Designing a minibinder against a putative restriction endonuclease domain

The target is a putative restriction endonuclease domain-containing protein from Actinomycetes.

Target sequence: MAAVRDSAELDRMFDDLEHLNLPADYRVEIIEGEIIMNPQRKVHSKIIQLLTMALTDALGRKANILWDVRVDFPGYLNGFAPDVALVKDGAEEDEAGNHDYRDVEFVAEVVSRGSRRADYEAKLNVYAVAGVPTYLIADPKSGLVHVHHDPREGKYTDEVVYTFGSTFTLPYPEVTIDTSDWPRDHRASRT

Starting binder: EDFNIDLSGMSIEILEKLLKAFERQIEEHESDIDDSDDDEDYEELERFKKFVKIIKKEIEKREKQ

Structure prediction before any mutation:
Amino acid sequence: MAAVRDSAELDRMFDDLEHLNLPADYRVEIIEGEIIMNPQRKVHSKIIQLLTMALTDALGRKANILWDVRVDFPGYLNGFAPDVALVKDGAEEDEAGNHDYRDVEFVAEVVSRGSRRADYEAKLNVYAVAGVPTYLIADPKSGLVHVHHDPREGKYTDEVVYTFGSTFTLPYPEVTIDTSDWPRDHRASRT
Amino acid sequence: EDFNIDLSGMSIEILEKLLKAFERQIEEHESDIDDSDDDEDYEELERFKKFVKIIKKEIEKREKQ
Repeated sequence: MAAVRDSAELDRMFDDLEHLNLPADYRVEIIEGEIIMNPQRKVHSKIIQLLTMALTDALGRKANILWDVRVDFPGYLNGFAPDVALVKDGAEEDEAGNHDYRDVEFVAEVVSRGSRRADYEAKLNVYAVAGVPTYLIADPKSGLVHVHHDPREGKYTDEVVYTFGSTFTLPYPEVTIDTSDWPRDHRASRT
Repeated sequence: EDFNIDLSGMSIEILEKLLKAFERQIEEHESDIDDSDDDEDYEELERFKKFVKIIKKEIEKREKQ
């Protein structure tokens, strides 16, 4: 039984962070109590654009697709802003205007220099505990797409890995993704 | 003149978490900077350094009160 914990503290942290006058291209998340801030880069934004278009083409222009919108998830101080989130048709916002994590059907995260550990570790666990049916990790550094599916007992039971340039169909929602035009981030490929 | 960080109203705990966040960004950018031809990487690094200086000054100010 997953639950959002310490929501009042999470609200206070985000209220404090609203007083930052960060450039518009910064995203702020709270992940397991830590503040994560990453500037959005052109490669990152392009992949989000292409993925959103694929979802819209398959599901229609009225599909409830969000990006960079706060959704609170189960566990200690988890206020995420998924790069792409698909929310159930007809889902209602609460009185504060927030979506319930139980209405999130699909999430994609595009890995950036400062978000790699979170995307592959913390968020993977939290999304599975939350019951998000499908979690896609797009990694422009490695050129790999990780599709996690079928969360059971707080873990995804299925993972398929694709390369940038391939075309594949998500297990849910049933959407075909063509990654032929997804850009790579070769600067982040060195160790 | 660029953008401003307004730290008023933030708890010392939040300021320390912000400092950690920007210091991590600096560390990651400095590890990659030799391989970058992109002026935006240098601009971002300088921006993060400015944030750290501002946050450290505020923490120090509150410790003297």

All structures and effects described here come from a structural model, so they are plausible predictions that no measurement has verified.

What happens when the starting binder takes F3Y, K17Y and E44L? Result: predicted affinity is far lower. Binder Lys17 had lain against target Met13 and Ile35, hydrogen bonded to the backbone of Gly33 and formed a salt bridge with Glu34. Binder Phe3 had rested on target Pro23, and binder Glu44 had paired with target Arg41. The variant cannot be placed reliably on the target, so no new contacts explain the loss. The starting design remains the incumbent, the best so far.

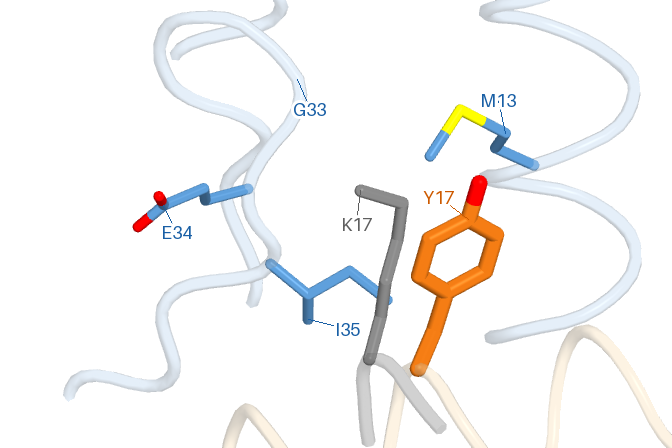
K17Y beside target Met13, Gly33, Glu34 and Ile35, with the old side chain in gray, the new one in orange and target residues in blue. Each close-up shows one of several predicted models, with close polar atoms joined by dashes; a bond that most other predictions lack is treated as absent in the text.

How do G9K, Q25K and D41Y fare? Result: predicted binding is about the same. Binder Lys25 keeps glutamine's hydrogen bonds to target Asn38 and the Met37 backbone, while binder Lys9 finds no lasting partner. Binder Tyr41 trades aspartate's salt bridges with target Arg41, Arg113 and Arg187 for a hydrogen bond to Arg113. Those exposed ion pairs may contribute little, or their loss may be offset. The incumbent stays.

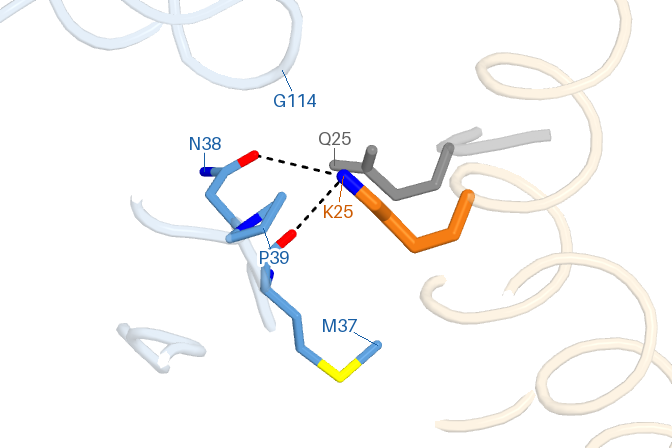
Q25K with target Met37, Asn38, Pro39 and Gly114.

What do the loop substitutions D6R and S36Y do? Result: the pair is expected to enhance affinity. Binder Asp6 only brushed the target, whereas Arg6 lies against target Asn21 and makes a backbone-to-backbone hydrogen bond with Leu20. That bond needs no particular side chain, so arginine may help by settling the loop. Binder Tyr36 grazes target Arg113, much as serine grazed Arg187. Both substitutions are carried forward.

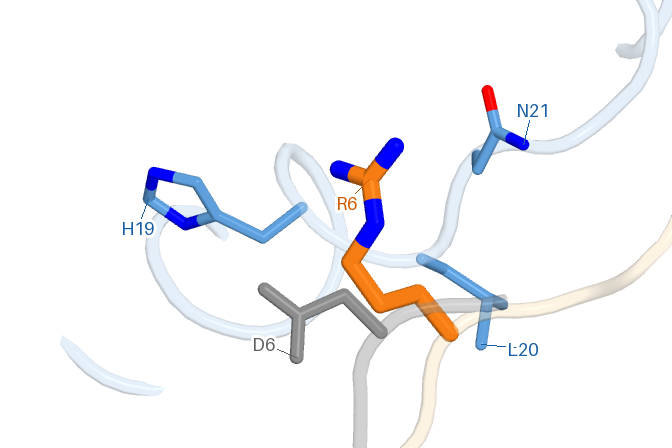
D6R with target His19, Leu20 and Asn21.

How does the incumbent respond to I5L, K17L and E44F? Result: predicted binding is stronger. Binder Leu5 keeps isoleucine's contact with target Leu20. Binder Leu17 gives up lysine's polar bonds and Met13 contact to sit against target Glu34 and Ile35, while binder Arg24 gains a salt bridge to Glu34. Binder Phe44 covers target Pro39, as glutamate did, and also Arg41. Elsewhere, binder Tyr36 now meets target Lys141 and Asp185. Burying more nonpolar surface plausibly helps, though the credit cannot be divided. All three join the incumbent.

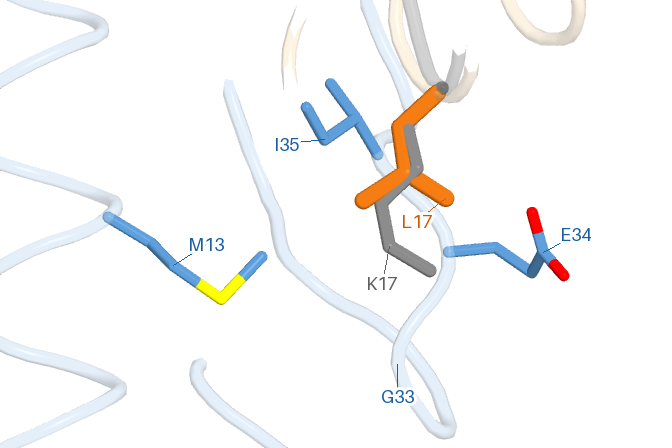
K17L with target Met13, Gly33, Glu34 and Ile35.

What follows from H29Y and D34R? Result: predicted affinity is essentially unchanged. Binder Tyr29 leans on target Arg113 as histidine did, suggesting that either ring suits this flat, charged group. Binder position 34 only skims target Ala188 with either charge. Neither substitution is kept.

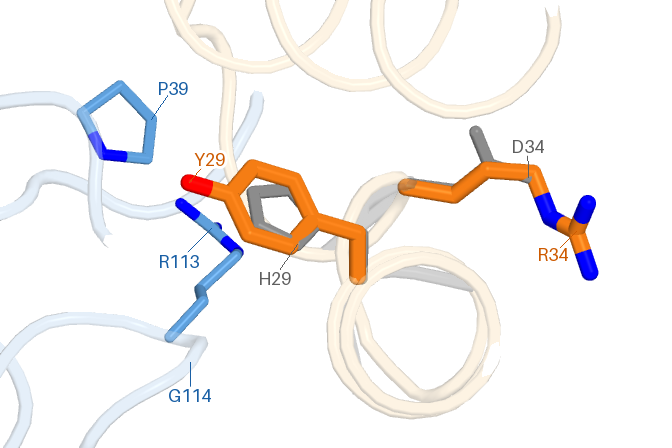
H29Y and D34R with target Pro39, Arg113 and Gly114.

How do the larger side chains of F22W and E28Y fare? Result: the variant underperforms in silico. Binder Trp22 extends phenylalanine's contact with target Met37 to Leu22 and Tyr26, and binder Tyr28 adds target Gly114 to glutamate's contact with Arg113. However, binder Leu18 loses touch with target Leu17. The added bulk may disturb how the first helix sits, and the incumbent stands.

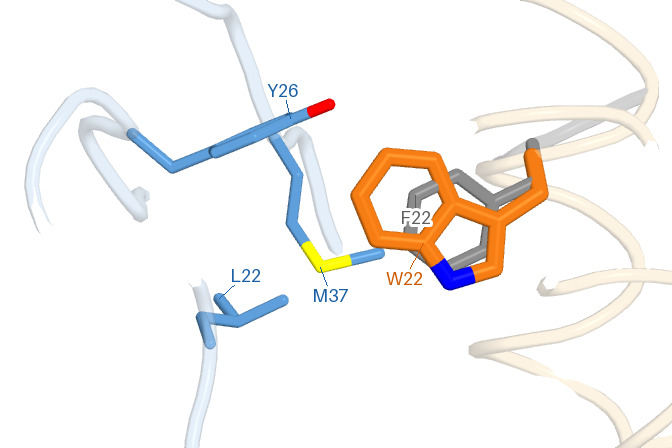
F22W with target Leu22, Tyr26 and Met37.

What comes of H29D and E40K? Result: they are expected to reduce affinity sharply. Binder Asp29 largely loses histidine's contact with target Arg113, despite its complementary charge. Binder Glu40 had lain along target Arg41 and Lys42, but Lys40 only grazes Gln40, perhaps repelled by those basic neighbors. Far away, binder Asn4 and Leu5 lose their hold on target Asn21 and Leu20. Both substitutions are discarded.

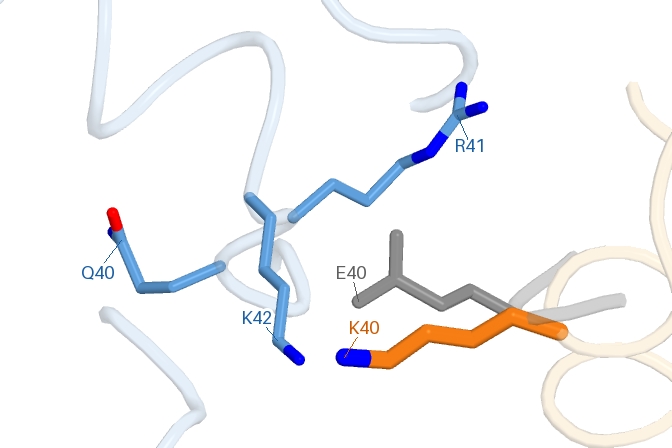
E40K with target Gln40, Arg41 and Lys42.

What is the effect of M10H and L18Y? Result: predicted binding is weaker. Binder His10 adds target Asp16 and His19 to methionine's contact with Leu20. Binder Tyr18 keeps leucine's hydrophobic partners, target Leu17, Leu20, Ile35 and Met37, and hydrogen bonds to the Asp16 backbone. Yet binder Ile14 leaves target Met13, and binder Leu17 leaves target Glu34. The ring may fit this patch only by displacing its neighbors. The incumbent holds.

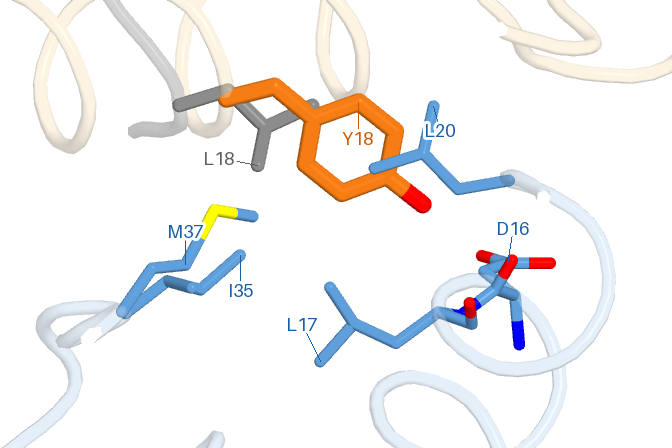
L18Y with target Asp16, Leu17, Leu20, Ile35 and Met37.

How does a step combining I14F, H29Y and R47S turn out? Result: it performs about as well as the incumbent in silico. Binder Phe14 exchanges isoleucine's contact with target Met13 for Asp16, Leu17 and Ile35, but binder Leu18 loses those last two partners, so the gain may be only a handover. Binder Tyr29 again meets target Arg113. Binder Arg47 was only loosely engaged, and serine still skims target Tyr26. Nothing is carried forward.

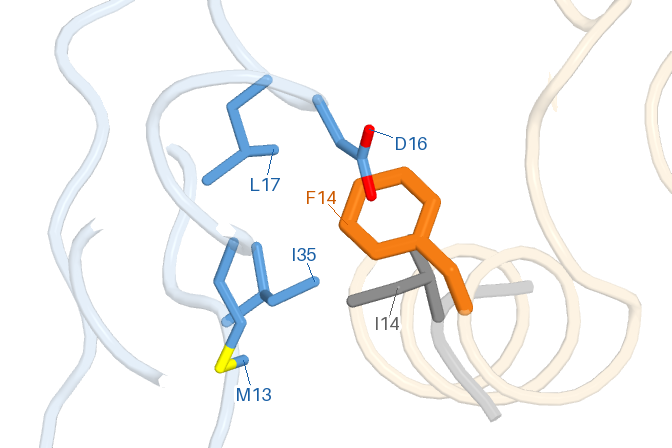
I14F with target Met13, Asp16, Leu17 and Ile35.

What happens with R6E and L18F? Result: predicted affinity falls steeply. Binder Glu6 retains the backbone bond to target Leu20, although it reverses the charge beside an acidic stretch of the target. Binder Phe18 keeps leucine's contacts with target Leu17, Leu20 and Ile35 but swaps Met37 for Asp16. These modest shifts do not explain so large a drop. The incumbent remains.

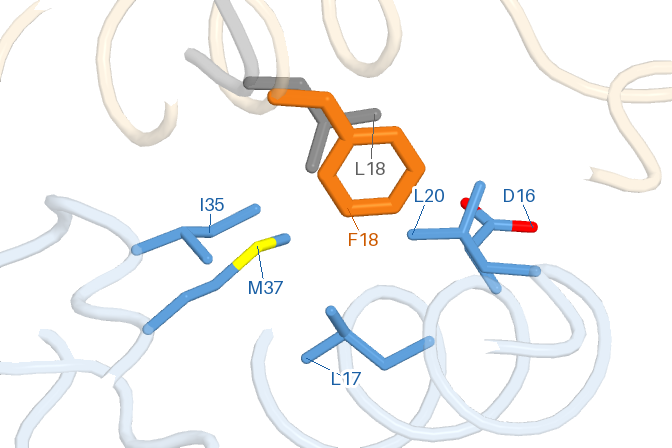
L18F with target Asp16, Leu17, Leu20, Ile35 and Met37.

What do R6H, K20F and F44Y bring? Result: this combination is expected to reduce affinity. Binder His6 preserves the backbone bond to target Leu20 and touches Asn21. Binder Phe20 cannot make lysine's salt bridge with target Glu34 and hardly reaches it. Binder Tyr44 stays on target Pro39 and hydrogen bonds to Asp25, but loses phenylalanine's contact with Arg41. Either loss could matter, and none of the three is kept.

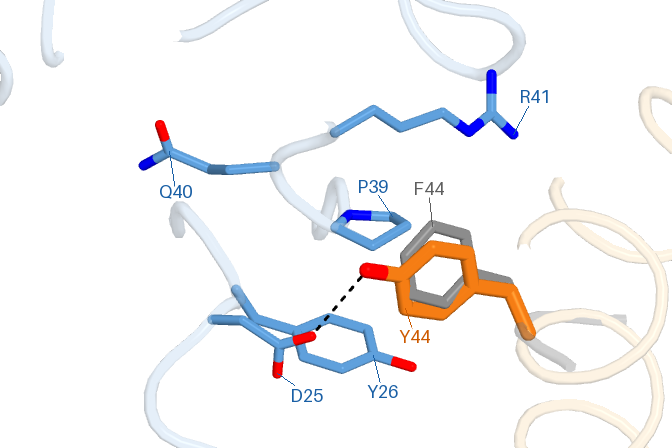
F44Y with target Asp25, Tyr26, Pro39, Gln40 and Arg41.

What about the charge-preserving substitutions K20R and R47K? Result: predicted binding hardly changes. Binder Arg20 maintains the salt bridge to target Glu34, suggesting that either basic residue serves. Binder Lys47, like arginine, makes only glancing contact with target Tyr26. The incumbent is retained.

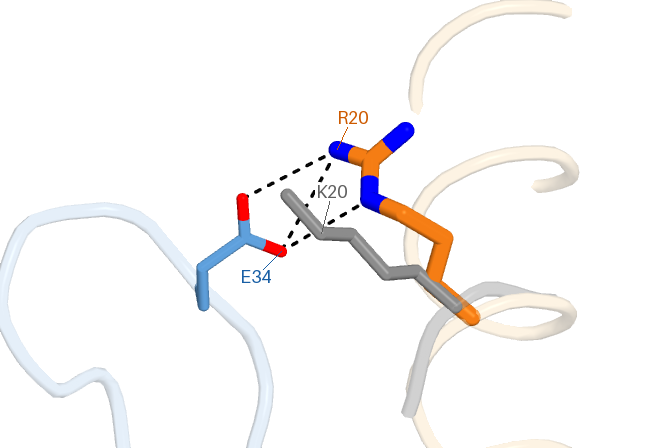
K20R with target Glu34.

How does L18F fare alongside H29Y? Result: predicted affinity is lower. Binder Phe18 again trades target Met37 for Asp16, and binder Tyr29 stays on target Arg113. Nearby, binder Ile14 slips off target Met13, and binder Leu17 and Lys20 lose close contact with target Glu34. Because H29Y appeared in two neutral steps, crowding by Phe18 is the likelier cause. Both are dropped.

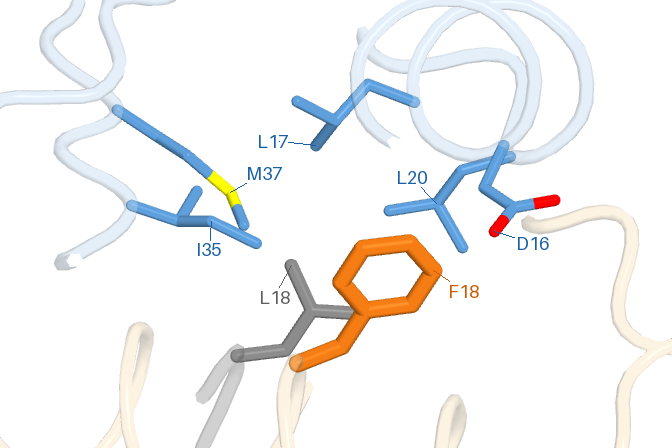
L18F with target Asp16, Leu17, Leu20, Ile35 and Met37.

What do Q25H and D32R do? Result: the design underperforms by a wide margin in silico. Binder His25 keeps glutamine's hydrogen bond to the target Met37 backbone but loses the one to Asn38. Binder Arg32 still touches target Arg113, but aspartate's salt bridge has become a meeting of like charges, a plausible source of the penalty. Binder Arg24 also loses its hydrogen bond to the target Ile35 backbone. The incumbent stays.

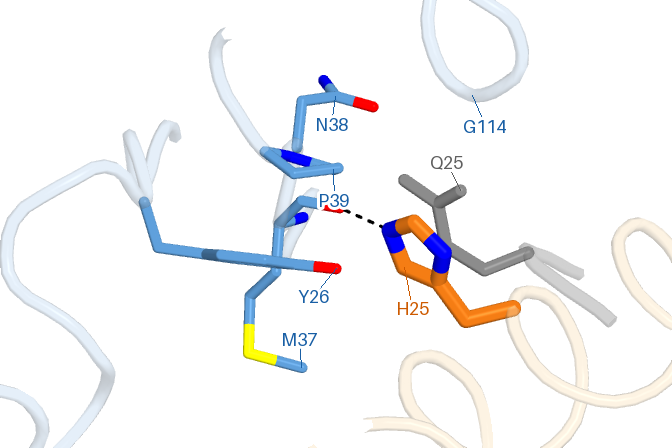
Q25H with target Tyr26, Met37, Asn38, Pro39 and Gly114.

What is the effect of F22M and Q25N? Result: predicted affinity is higher. Binder Met22 rests on target Met37, as phenylalanine did. Binder Asn25 keeps the bond to that residue's backbone and gives up target Asn38, so losing Asn38 alone probably does not explain the previous step. Binder Ala21 now reaches target Met37 as binder Leu18 leaves it, and binder Phe44 gains target Asp25. The slimmer side chains may let the helix settle more snugly. Together they make the new incumbent.

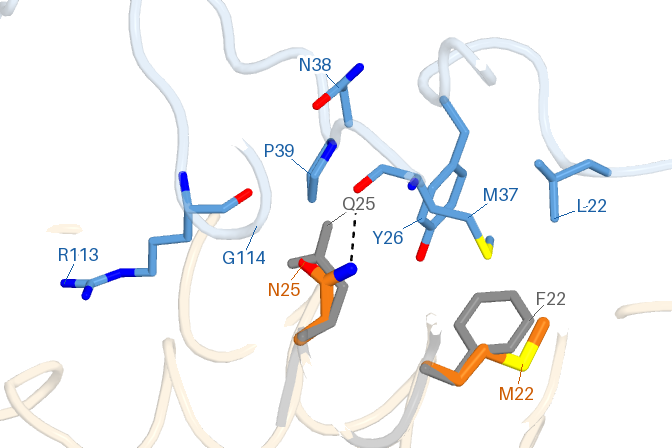
Q25N and F22M with target Leu22, Tyr26, Met37, Asn38, Pro39, Arg113 and Gly114.

How do F3P, S8A and L18A compare with that design? Result: predicted binding is weaker. Binder Pro3 loses phenylalanine's contact with target Pro23, and binder Ala8 only brushes target His19, where serine had no lasting partner. Binder Ala18 is too short to reproduce leucine's contacts with target Leu17, Leu20 and Ile35. New hydrogen bonds from binder Ser11 to target Asp16 apparently do not make up for the lost hydrophobic contact. The incumbent holds.

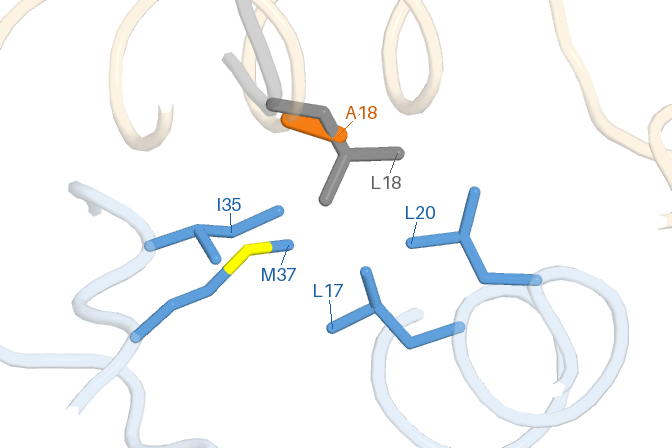
L18A with target Leu17, Leu20, Ile35 and Met37.

What happens with F3K, S11T and L17I? Result: a large reduction in affinity is expected. Binder Lys3 lets go of target Pro23, and binder Thr11 loses serine's faint contact with target Asp16. Binder Ile17 scarcely reaches target Ile35, whereas leucine lay against both it and Glu34. Branching close to the backbone may suit this helical site poorly, but the substitutions were not tested separately. None is kept.

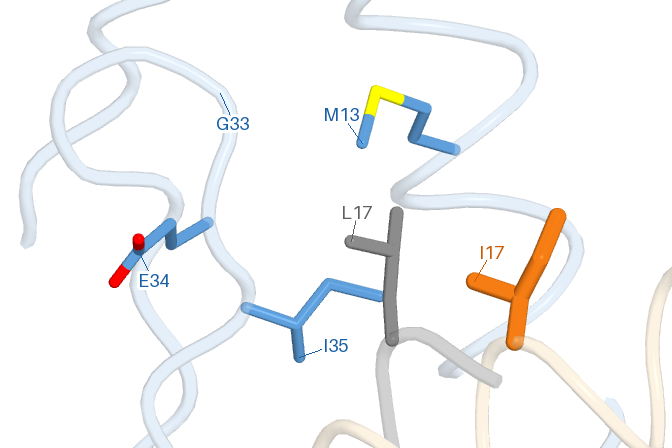
L17I with target Met13, Gly33, Glu34 and Ile35.

The best design overall carries I5L, D6R, K17L, F22M, Q25N, S36Y and E44F. Its interface is modelled with confidence, and its predicted binding is far stronger than that of the starting binder.

Final binder: EDFNLRLSGMSIEILELLLKAMERNIEEHESDIDDYDDDEDYEFLERFKKFVKIIKKEIEKREKQ

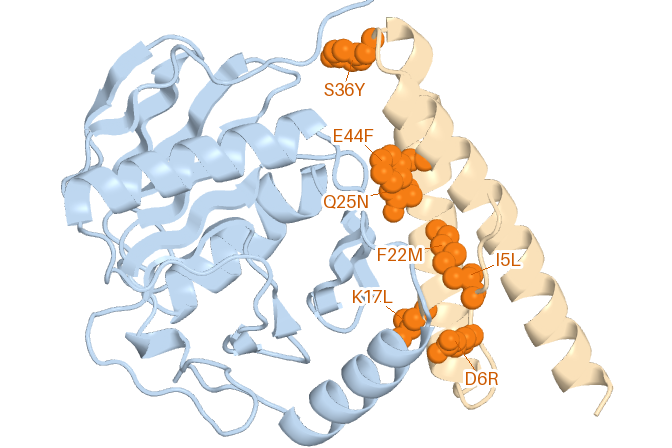
The whole final complex, with the target in pale blue, the binder in pale orange and the side chains that differ from the start as orange spheres.

Since every step combined substitutions, preferences at single positions are inferences. The predictions favor moderately sized nonpolar side chains over the target's Met13, Leu17, Leu20, Ile35 and Met37, supplied by binder Ile14, Leu17, Leu18, Ala21 and Met22. They also favor phenylalanines at binder 3, 44, 48 and 51 around target Pro23, Tyr26 and Pro39, though the last two were never varied. Binder Asn25 reaches the target Met37 backbone, while binder Leu5 and Arg6 hold the opening loop against target Leu20 and Asn21.

Around the edges, the predictions favor lysine or arginine at binder 20 for target Glu34, acids at binder 32 and 40 facing target Arg113, Arg41 and Lys42, histidine or tyrosine at binder 29, and tyrosine at binder 36 near target Lys141 and Asp185. They argue against aromatic rings or alanine at binder 18, tryptophan at 22, giving up Phe3, and positive charges at 32 or 40. For this target, the modelled fit of the whole helix appears to matter more than extra contacts from any one side chain.